Side-chain choices for an antibody Fv against the thioesterase YigI

The Fv covers a patch of strands and loops on YigI, a medium/long-chain acyl-CoA thioesterase from Pseudomonadota. The surface mixes prolines and other nonpolar side chains with acidic and basic ones. Every structure here is computed, and each effect reflects a model's assessment of the interface, not a measurement.

Target: MVRASFAKQGMLQAIGARLVSIEPGQCRIDLPYSDAVSQQQGFFHGGAIGAIGDVAAGYAAYSLMPQGSEVLTVEYKINLVKAARPPLLLAEAQVLRAGRTLTVCRSEVFRVEGSDRELCAVLQATMMRVEPAVR

Starting Fv: VH: EVQLVESGGGLVQPGGSLRLSCAASGFTLSNYQVHWVRKAPGKGLEWVARIRTYDGSTRYADSVKGRFTISADTSKNTAYLQMNSLRAEDTAVYYCSRGRGGEPGALAYWGQGTLVTVSS VL: DIQMTQSPSSLSASVGDRVTITCRASQDIYKFLAWYQEKPGKAPKLLIYSADSLASGVPSRFSGSRSGTDFTLTISSLQPEDFATYYCQQGFGTPWTFGQGTKVEIK

Predicted complex (target, then binder):
Amino acid sequence: MVRASFAKQGMLQAIGARLVSIEPGQCRIDLPYSDAVSQQQGFFHGGAIGAIGDVAAGYAAYSLMPQGSEVLTVEYKINLVKAARPPLLLAEAQVLRAGRTLTVCRSEVFRVEGSDRELCAVLQATMMRVEPAVR
Amino acid sequence: EVQLVESGGGLVQPGGSLRLSCAASGFTLSNYQVHWVRKAPGKGLEWVARIRTYDGSTRYADSVKGRFTISADTSKNTAYLQMNSLRAEDTAVYYCSRGRGGEPGALAYWGQGTLVTVSS
Amino acid sequence: DIQMTQSPSSLSASVGDRVTITCRASQDIYKFLAWYQEKPGKAPKLLIYSADSLASGVPSRFSGSRSGTDFTLTISSLQPEDFATYYCQQGFGTPWTFGQGTKVEIK
Repeated sequence: MVRASFAKQGMLQAIGARLVSIEPGQCRIDLPYSDAVSQQQGFFHGGAIGAIGDVAAGYAAYSLMPQGSEVLTVEYKINLVKAARPPLLLAEAQVLRAGRTLTVCRSEVFRVEGSDRELCAVLQATMMRVEPAVR
Repeated sequence: EVQLVESGGGLVQPGGSLRLSCAASGFTLSNYQVHWVRKAPGKGLEWVARIRTYDGSTRYADSVKGRFTISADTSKNTAYLQMNSLRAEDTAVYYCSRGRGGEPGALAYWGQGTLVTVSS
Repeated sequence: DIQMTQSPSSLSASVGDRVTITCRASQDIYKFLAWYQEKPGKAPKLLIYSADSLASGVPSRFSGSRSGTDFTLTISSLQPEDFATYYCQQGFGTPWTFGQGTKVEIK
């Protein structure tokens, strides 16, 4: 279910993001560096950092929702605490609190080089459960 | 035009020291990583060290760790490799190199190399 | 450390032949693999970066591909100037590591 939904994330597919793992209340997405996600100094663009952090939080929340639900981001705050440099970013999201309608998540985005990893960003996000419209 | 020019190679006895220089032109060293790669006679290429000039972070191959020190002087646009406690197996042509800019993991620009010979 | 196993160690070929050289990484290195050409007395020249991207000024007869941790350099029609030694190199994690090289010789 989550992997099929992820395959339909047009922006994430276009930038080369990958779903690494999904478990109840947890999601990990990685993003290899490419020209598509660059900014002018050769770092990851802040928009790409936000995108993988947000989507990971969304799927962490979605994994706890009833089958047939959809998930929308209501809000998130991001703190860019260190320059996000090549070669790889890893977003790790977890649910902090799952309510009936709203789910609060934390995403952490790390720069990964071989066995080394460094925290680059922290997100707190609020996700809303939505039932799909009848079509 | 991006250029890298190595200098400081030569003949040295085992246990000796040598400092290699890598003079950069056509770009500002402070914005890049600089790498040293060597090729010993009859051997393949071996990555030796790199410095990230913007934060000073250094990494070394296990074969040279504790004996070699990479550094940079951004005011002279020059990187250095200080080689101490030299051994016969350190005999090689030493290349200074730089990546393509933001694209990681590849070395697009190379100097001509400088020969280091360690023999008694 | 990430090991790069390159094969073959050498090969003999004629002008016009299709040549393939393979490289296997000991762990996932994503797309961060480069190919170099080395000729006697000259610095290595970058041919391919990011597994399949052609470096500036490199003829289109050179190409790279990836399948998981297996990487291939292909020369579609070998030319006289292509007789050289070729190296793969992973750039995902330090220490960066090279394959042992493949010498391409005239038959």

H: and L: mark the binder's heavy and light chains, each numbered sequentially, and residues without a prefix belong to the target. The starting Fv serves as the current lead until a candidate improves on it.

The first candidate changes E to P at position H:103 in CDR-H3, where the glutamate sits near the like-charged D35. The calculation strongly disfavors it, and no reliable binding pose emerges. Proline removes the apparent repulsion, but it also restricts the backbone, and next to H:P104 it may distort the loop.

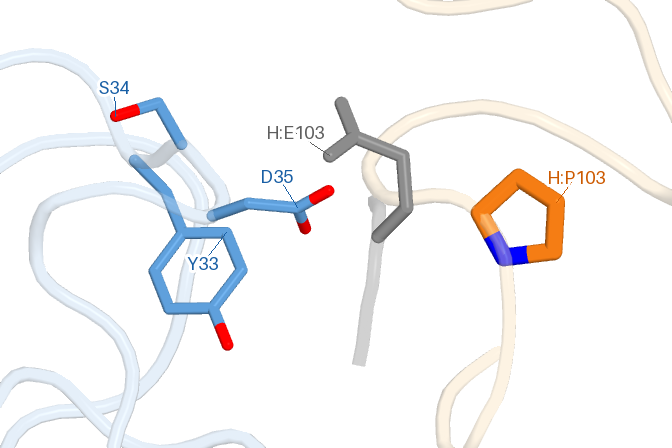
E to P at H:103 near Y33, S34 and D35, with the old side chain gray, the new one orange and target residues blue. These views use one predicted model apiece and draw its polar contacts as dashes; the text goes by what most predictions agree on, which may be fewer bonds.

Next is G to Y at position H:102, a glycine that only grazes Y33, G42 and P86. This is predicted to be neutral and is not kept. The ring lies against Q41 and G42, so there seems to be room for it but little to gain.

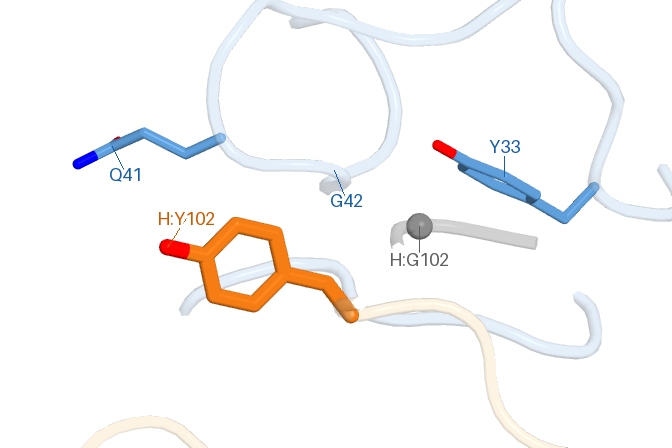
G to Y at H:102, with Y33, Q41 and G42.

Three substitutions then come together: Y to G at position H:54, Y to D at position L:30 and F to I at position L:92. H:Y54 rests on R85. L:Y30 lies against R18, D30, P32 and L88 and hydrogen-bonds to D30. L:F92 contacts P87, L88 and G114, with a backbone hydrogen bond to G114. The set is predicted to weaken binding greatly, and the model cannot place the Fv with confidence. Lost aromatic surface and a new acid beside D30 are plausible causes, but their effects cannot be separated.

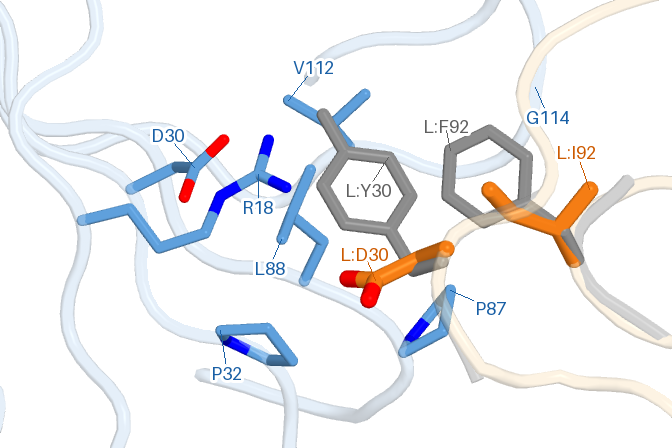
F to I at L:92 and Y to D at L:30, overlaid on the earlier pose near R18, D30, P32, P87, L88 and G114.

In CDR-H2, R to Y at position H:52 replaces an arginine that lies close to the similarly charged R111. The calculation favors it, and it becomes the current lead. The tyrosine packs against R85 and hydrogen-bonds to R111, which probably turns a repulsion into useful contact. Around it, H:D55 gains a salt bridge to R85, H:Y54 shifts from R85 to F43, and L:D28 loses its salt bridge to R18.

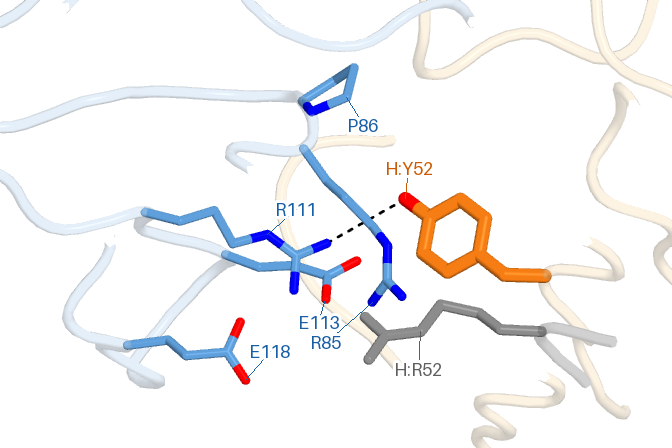
R to Y at H:52, with R85, P86, R111, E113 and E118.

Q to E at position H:33 alters a CDR-H1 residue with no stable target contact. It is predicted to strengthen binding and is carried forward. The glutamate makes no stable contact either, though H:Y54 returns to R85. The contacts do not really explain the gain; negative charge in the vicinity of R85 may help.

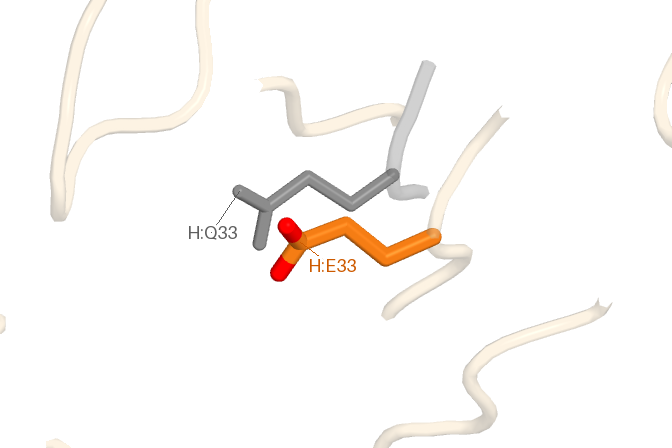
Q to E at H:33, with no target residue close enough to draw.

Another candidate makes G to K at position H:102, which now just brushes D35. Predicted binding is about the same, so glycine stays. The lysine remains in marginal contact with D35 and forms no salt bridge.

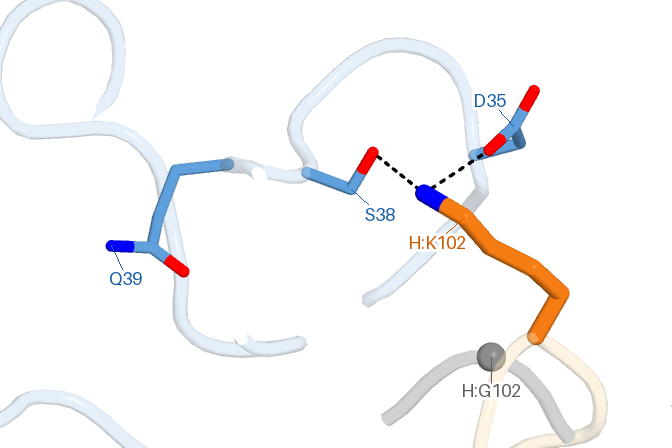
G to K at H:102, with D35, S38 and Q39.

D to Y at position H:55 replaces the CDR-H2 aspartate paired with R85. The substitution is predicted to be highly deleterious, leaving no trustworthy pose. The lost charge pair could be responsible, as could a ring too bulky for this spot.

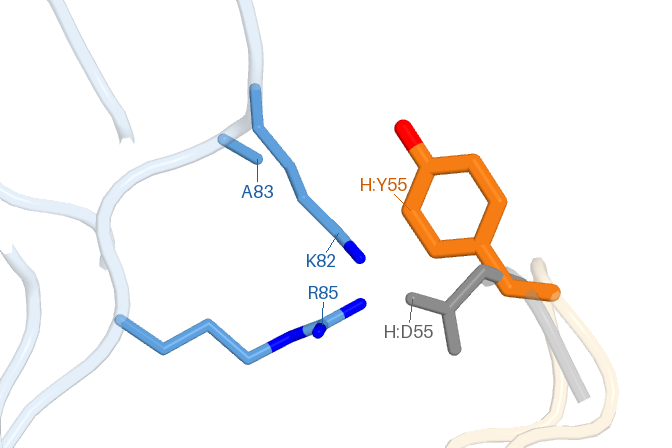
D to Y at H:55, overlaid on the earlier pose near K82, A83 and R85.

With R to H at position H:50, the residue in question forms a salt bridge to E113 while sitting near R111. This candidate is disfavored by the calculation. Histidine makes no lasting target contact, and H:Y52 loses its hydrogen bond to R111. New links from H:E33 to R85 and from L:T94 to E113 apparently do not compensate, suggesting that arginine's reach and charge are worth the nearby repulsion.

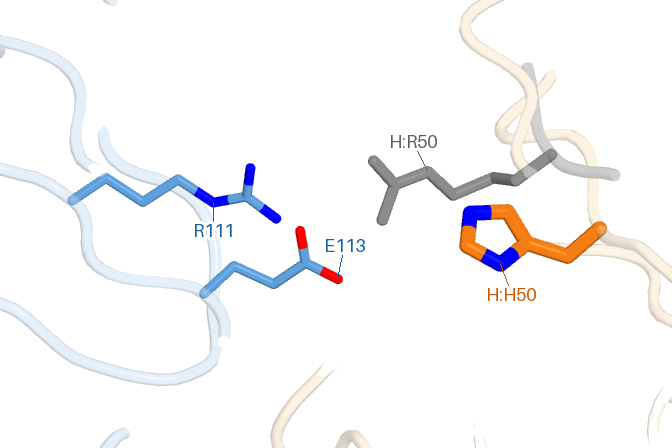
R to H at H:50, with R111 and E113.

S to D at position H:57 changes a CDR-H2 serine that has no regular partner on the target. The predicted effect is neutral, and the current lead stands. The aspartate only skims R85, perhaps too loosely to matter.

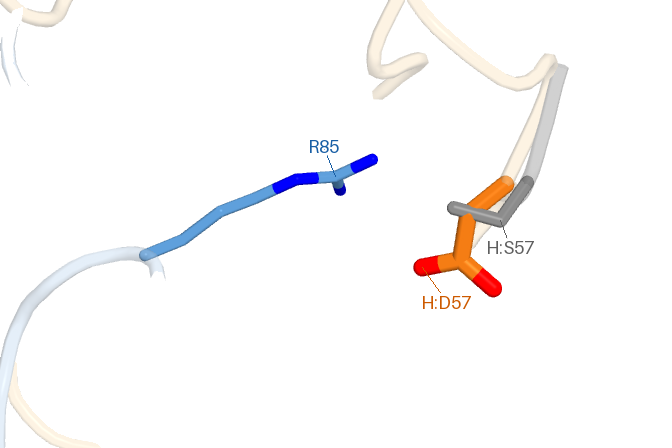
S to D at H:57, with R85.

Back in CDR-H3, G to S at position H:101 affects a residue in faint contact with Y33 and G42. The calculation shows no real preference, and it is not adopted. Serine just reaches G42, consistent with a position at the rim of the interface.

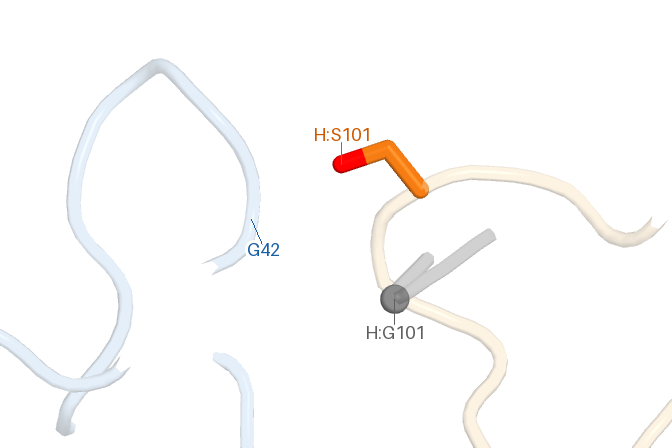
G to S at H:101 beside G42, with the old binder overlaid on the new pose.

G to S at position H:102 revisits the glycine that brushes D35. It too is predicted to be neutral and is left out. Serine keeps the same light touch. With tyrosine, lysine and serine all tolerated, this side chain probably contributes little.

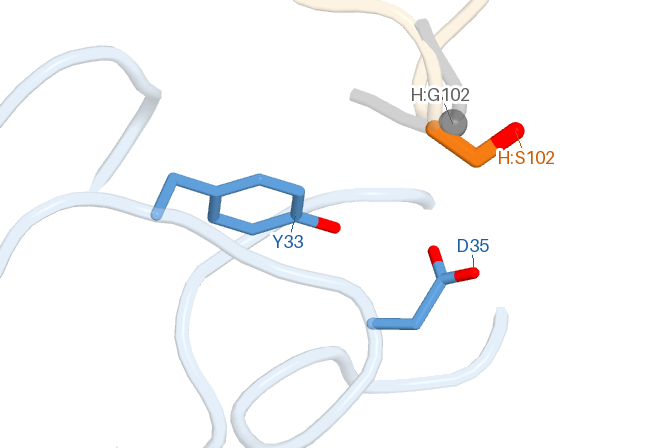
G to S at H:102, with Y33 and D35.

In CDR-L1, K to M at position L:31 replaces a lysine that hydrogen-bonds to the backbone of Y33. Binding is predicted to weaken. Methionine settles against P32, but its side chain cannot donate a hydrogen bond, and the nonpolar contact seems a poor trade.

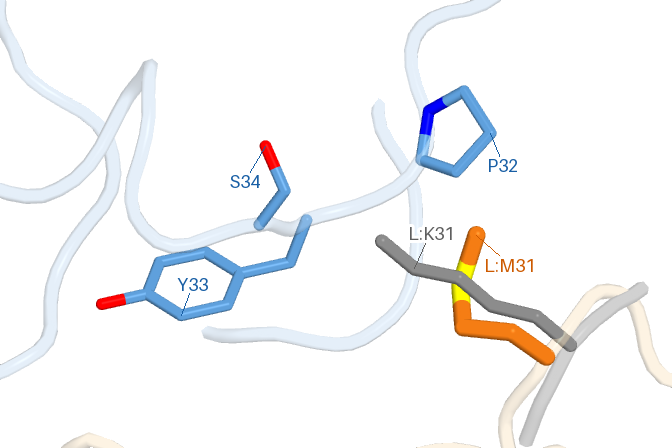
K to M at L:31, with P32, Y33 and S34.

The next candidate combines G to S at position H:101, Y to E at position L:30 and G to A at position L:93. H:G101 grazes Y33 and G42, L:Y30 packs against R18 and L88 and hydrogen-bonds to D30, and L:G93 lightly touches E113 and G114. The calculation heavily disfavors the combination and finds no dependable pose. Since the serine is neutral alone, suspicion falls on the light chain. Glutamate would trade a ring for a charge beside D30, though crowding by the alanine could also contribute.

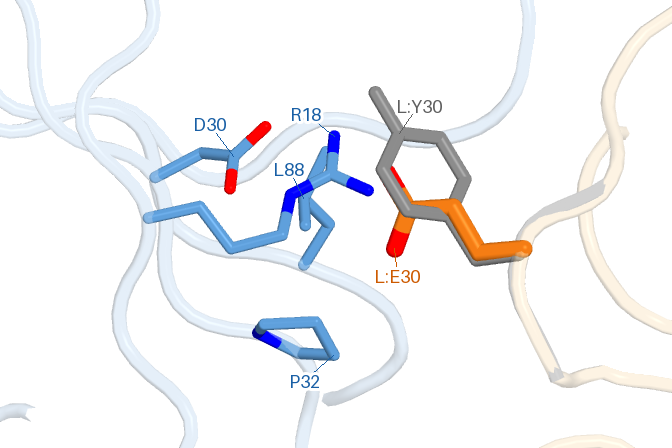
Y to E at L:30, overlaid on the earlier pose near R18, D30, P32 and L88.

Another set joins S to D at position H:57, G to D at position H:99 and S to N at position L:53, none of which has a stable target contact beforehand. Together they are predicted to be beneficial, and all three enter the current lead. H:D57 now forms a salt bridge with R85, despite lying near E113, while H:D99 and L:N53 stay out of steady contact. H:E33 also pairs with R85 and H:P104 reaches P87, although H:Y52 gives up its hydrogen bond to R111. Better charge matching around R85 may explain the gain, but the H:57 substitution is neutral alone, so the credit belongs to the set.

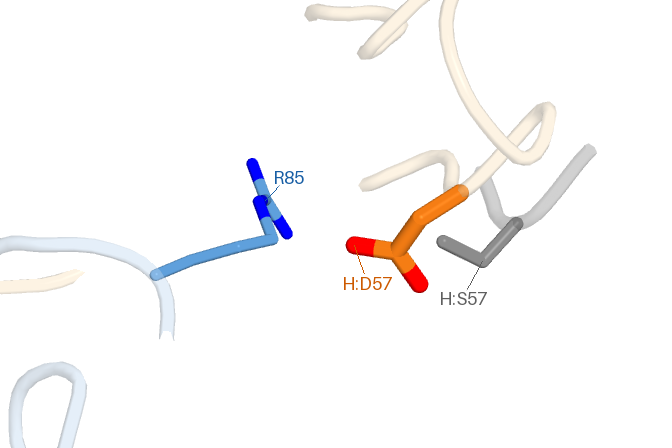
S to D at H:57 in the combined candidate, with R85.

A further candidate carries Y to Q at position H:52, E to Q at position H:103 and P to W at position H:104. The tyrosine rests on R85, the glutamate is near D35, and the proline packs against Y33, P86 and P87. Predicted binding is much weaker. H:Q52 hydrogen-bonds to R85 and H:Q103 to D35, but H:W104 contacts P86 and P87 without Y33, and the salt bridge from H:E33 to R85 disappears. The new hydrogen bonds probably cannot offset the lost packing and charge pairing, though no single substitution can be blamed.

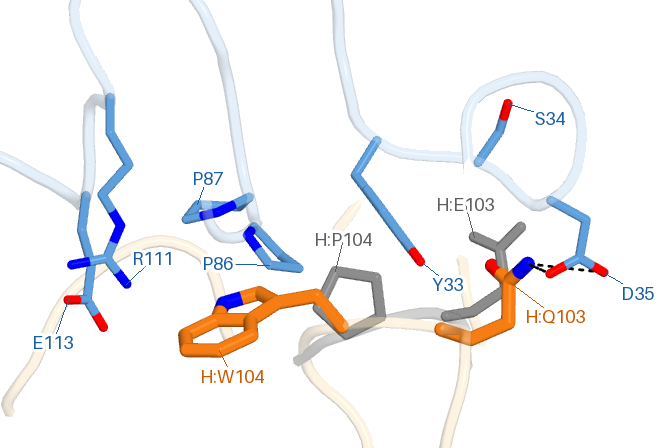
P to W at H:104 and E to Q at H:103, with Y33, S34, D35, P86, P87, R111 and E113.

The best design overall carries H:E33, H:Y52, H:D57, H:D99 and L:N53. It has a confidently modelled interface and is predicted to bind much more strongly than the starting Fv.

Final Fv: VH: EVQLVESGGGLVQPGGSLRLSCAASGFTLSNYEVHWVRKAPGKGLEWVARIYTYDGDTRYADSVKGRFTISADTSKNTAYLQMNSLRAEDTAVYYCSRDRGGEPGALAYWGQGTLVTVSS VL: DIQMTQSPSSLSASVGDRVTITCRASQDIYKFLAWYQEKPGKAPKLLIYSADNLASGVPSRFSGSRSGTDFTLTISSLQPEDFATYYCQQGFGTPWTFGQGTKVEIK

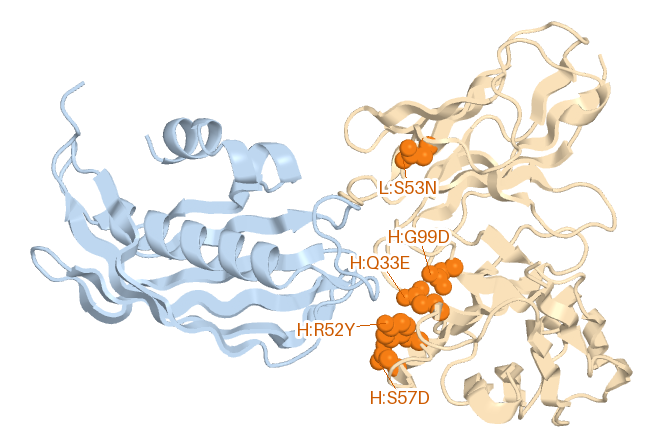
The final complex, with the target pale blue, the binder pale orange and side chains that differ from the start as orange spheres.

For this target, the predictions favor surrounding R85 with a tyrosine at H:52 and acids at H:33 and H:57. Aspartate is also preferred to tyrosine at H:55, although its salt bridge is not evident in the final model. The acidic E113 and D116 are met by long, basic side chains at H:50 and H:59. The nonpolar stretch around P32, P86, P87 and L88 is covered by L:Y30, L:F32, L:F92 and H:P104, an arrangement supported by modelled contacts and combined substitutions rather than single ones. L:31 does better with a hydrogen-bond donor for the Y33 backbone, while H:101 and H:102 are indifferent to the changes tried. The calculations argue against arginine at H:52, histidine at H:50, proline at H:103, and combinations that strip out interface aromatics or put an acid at L:30.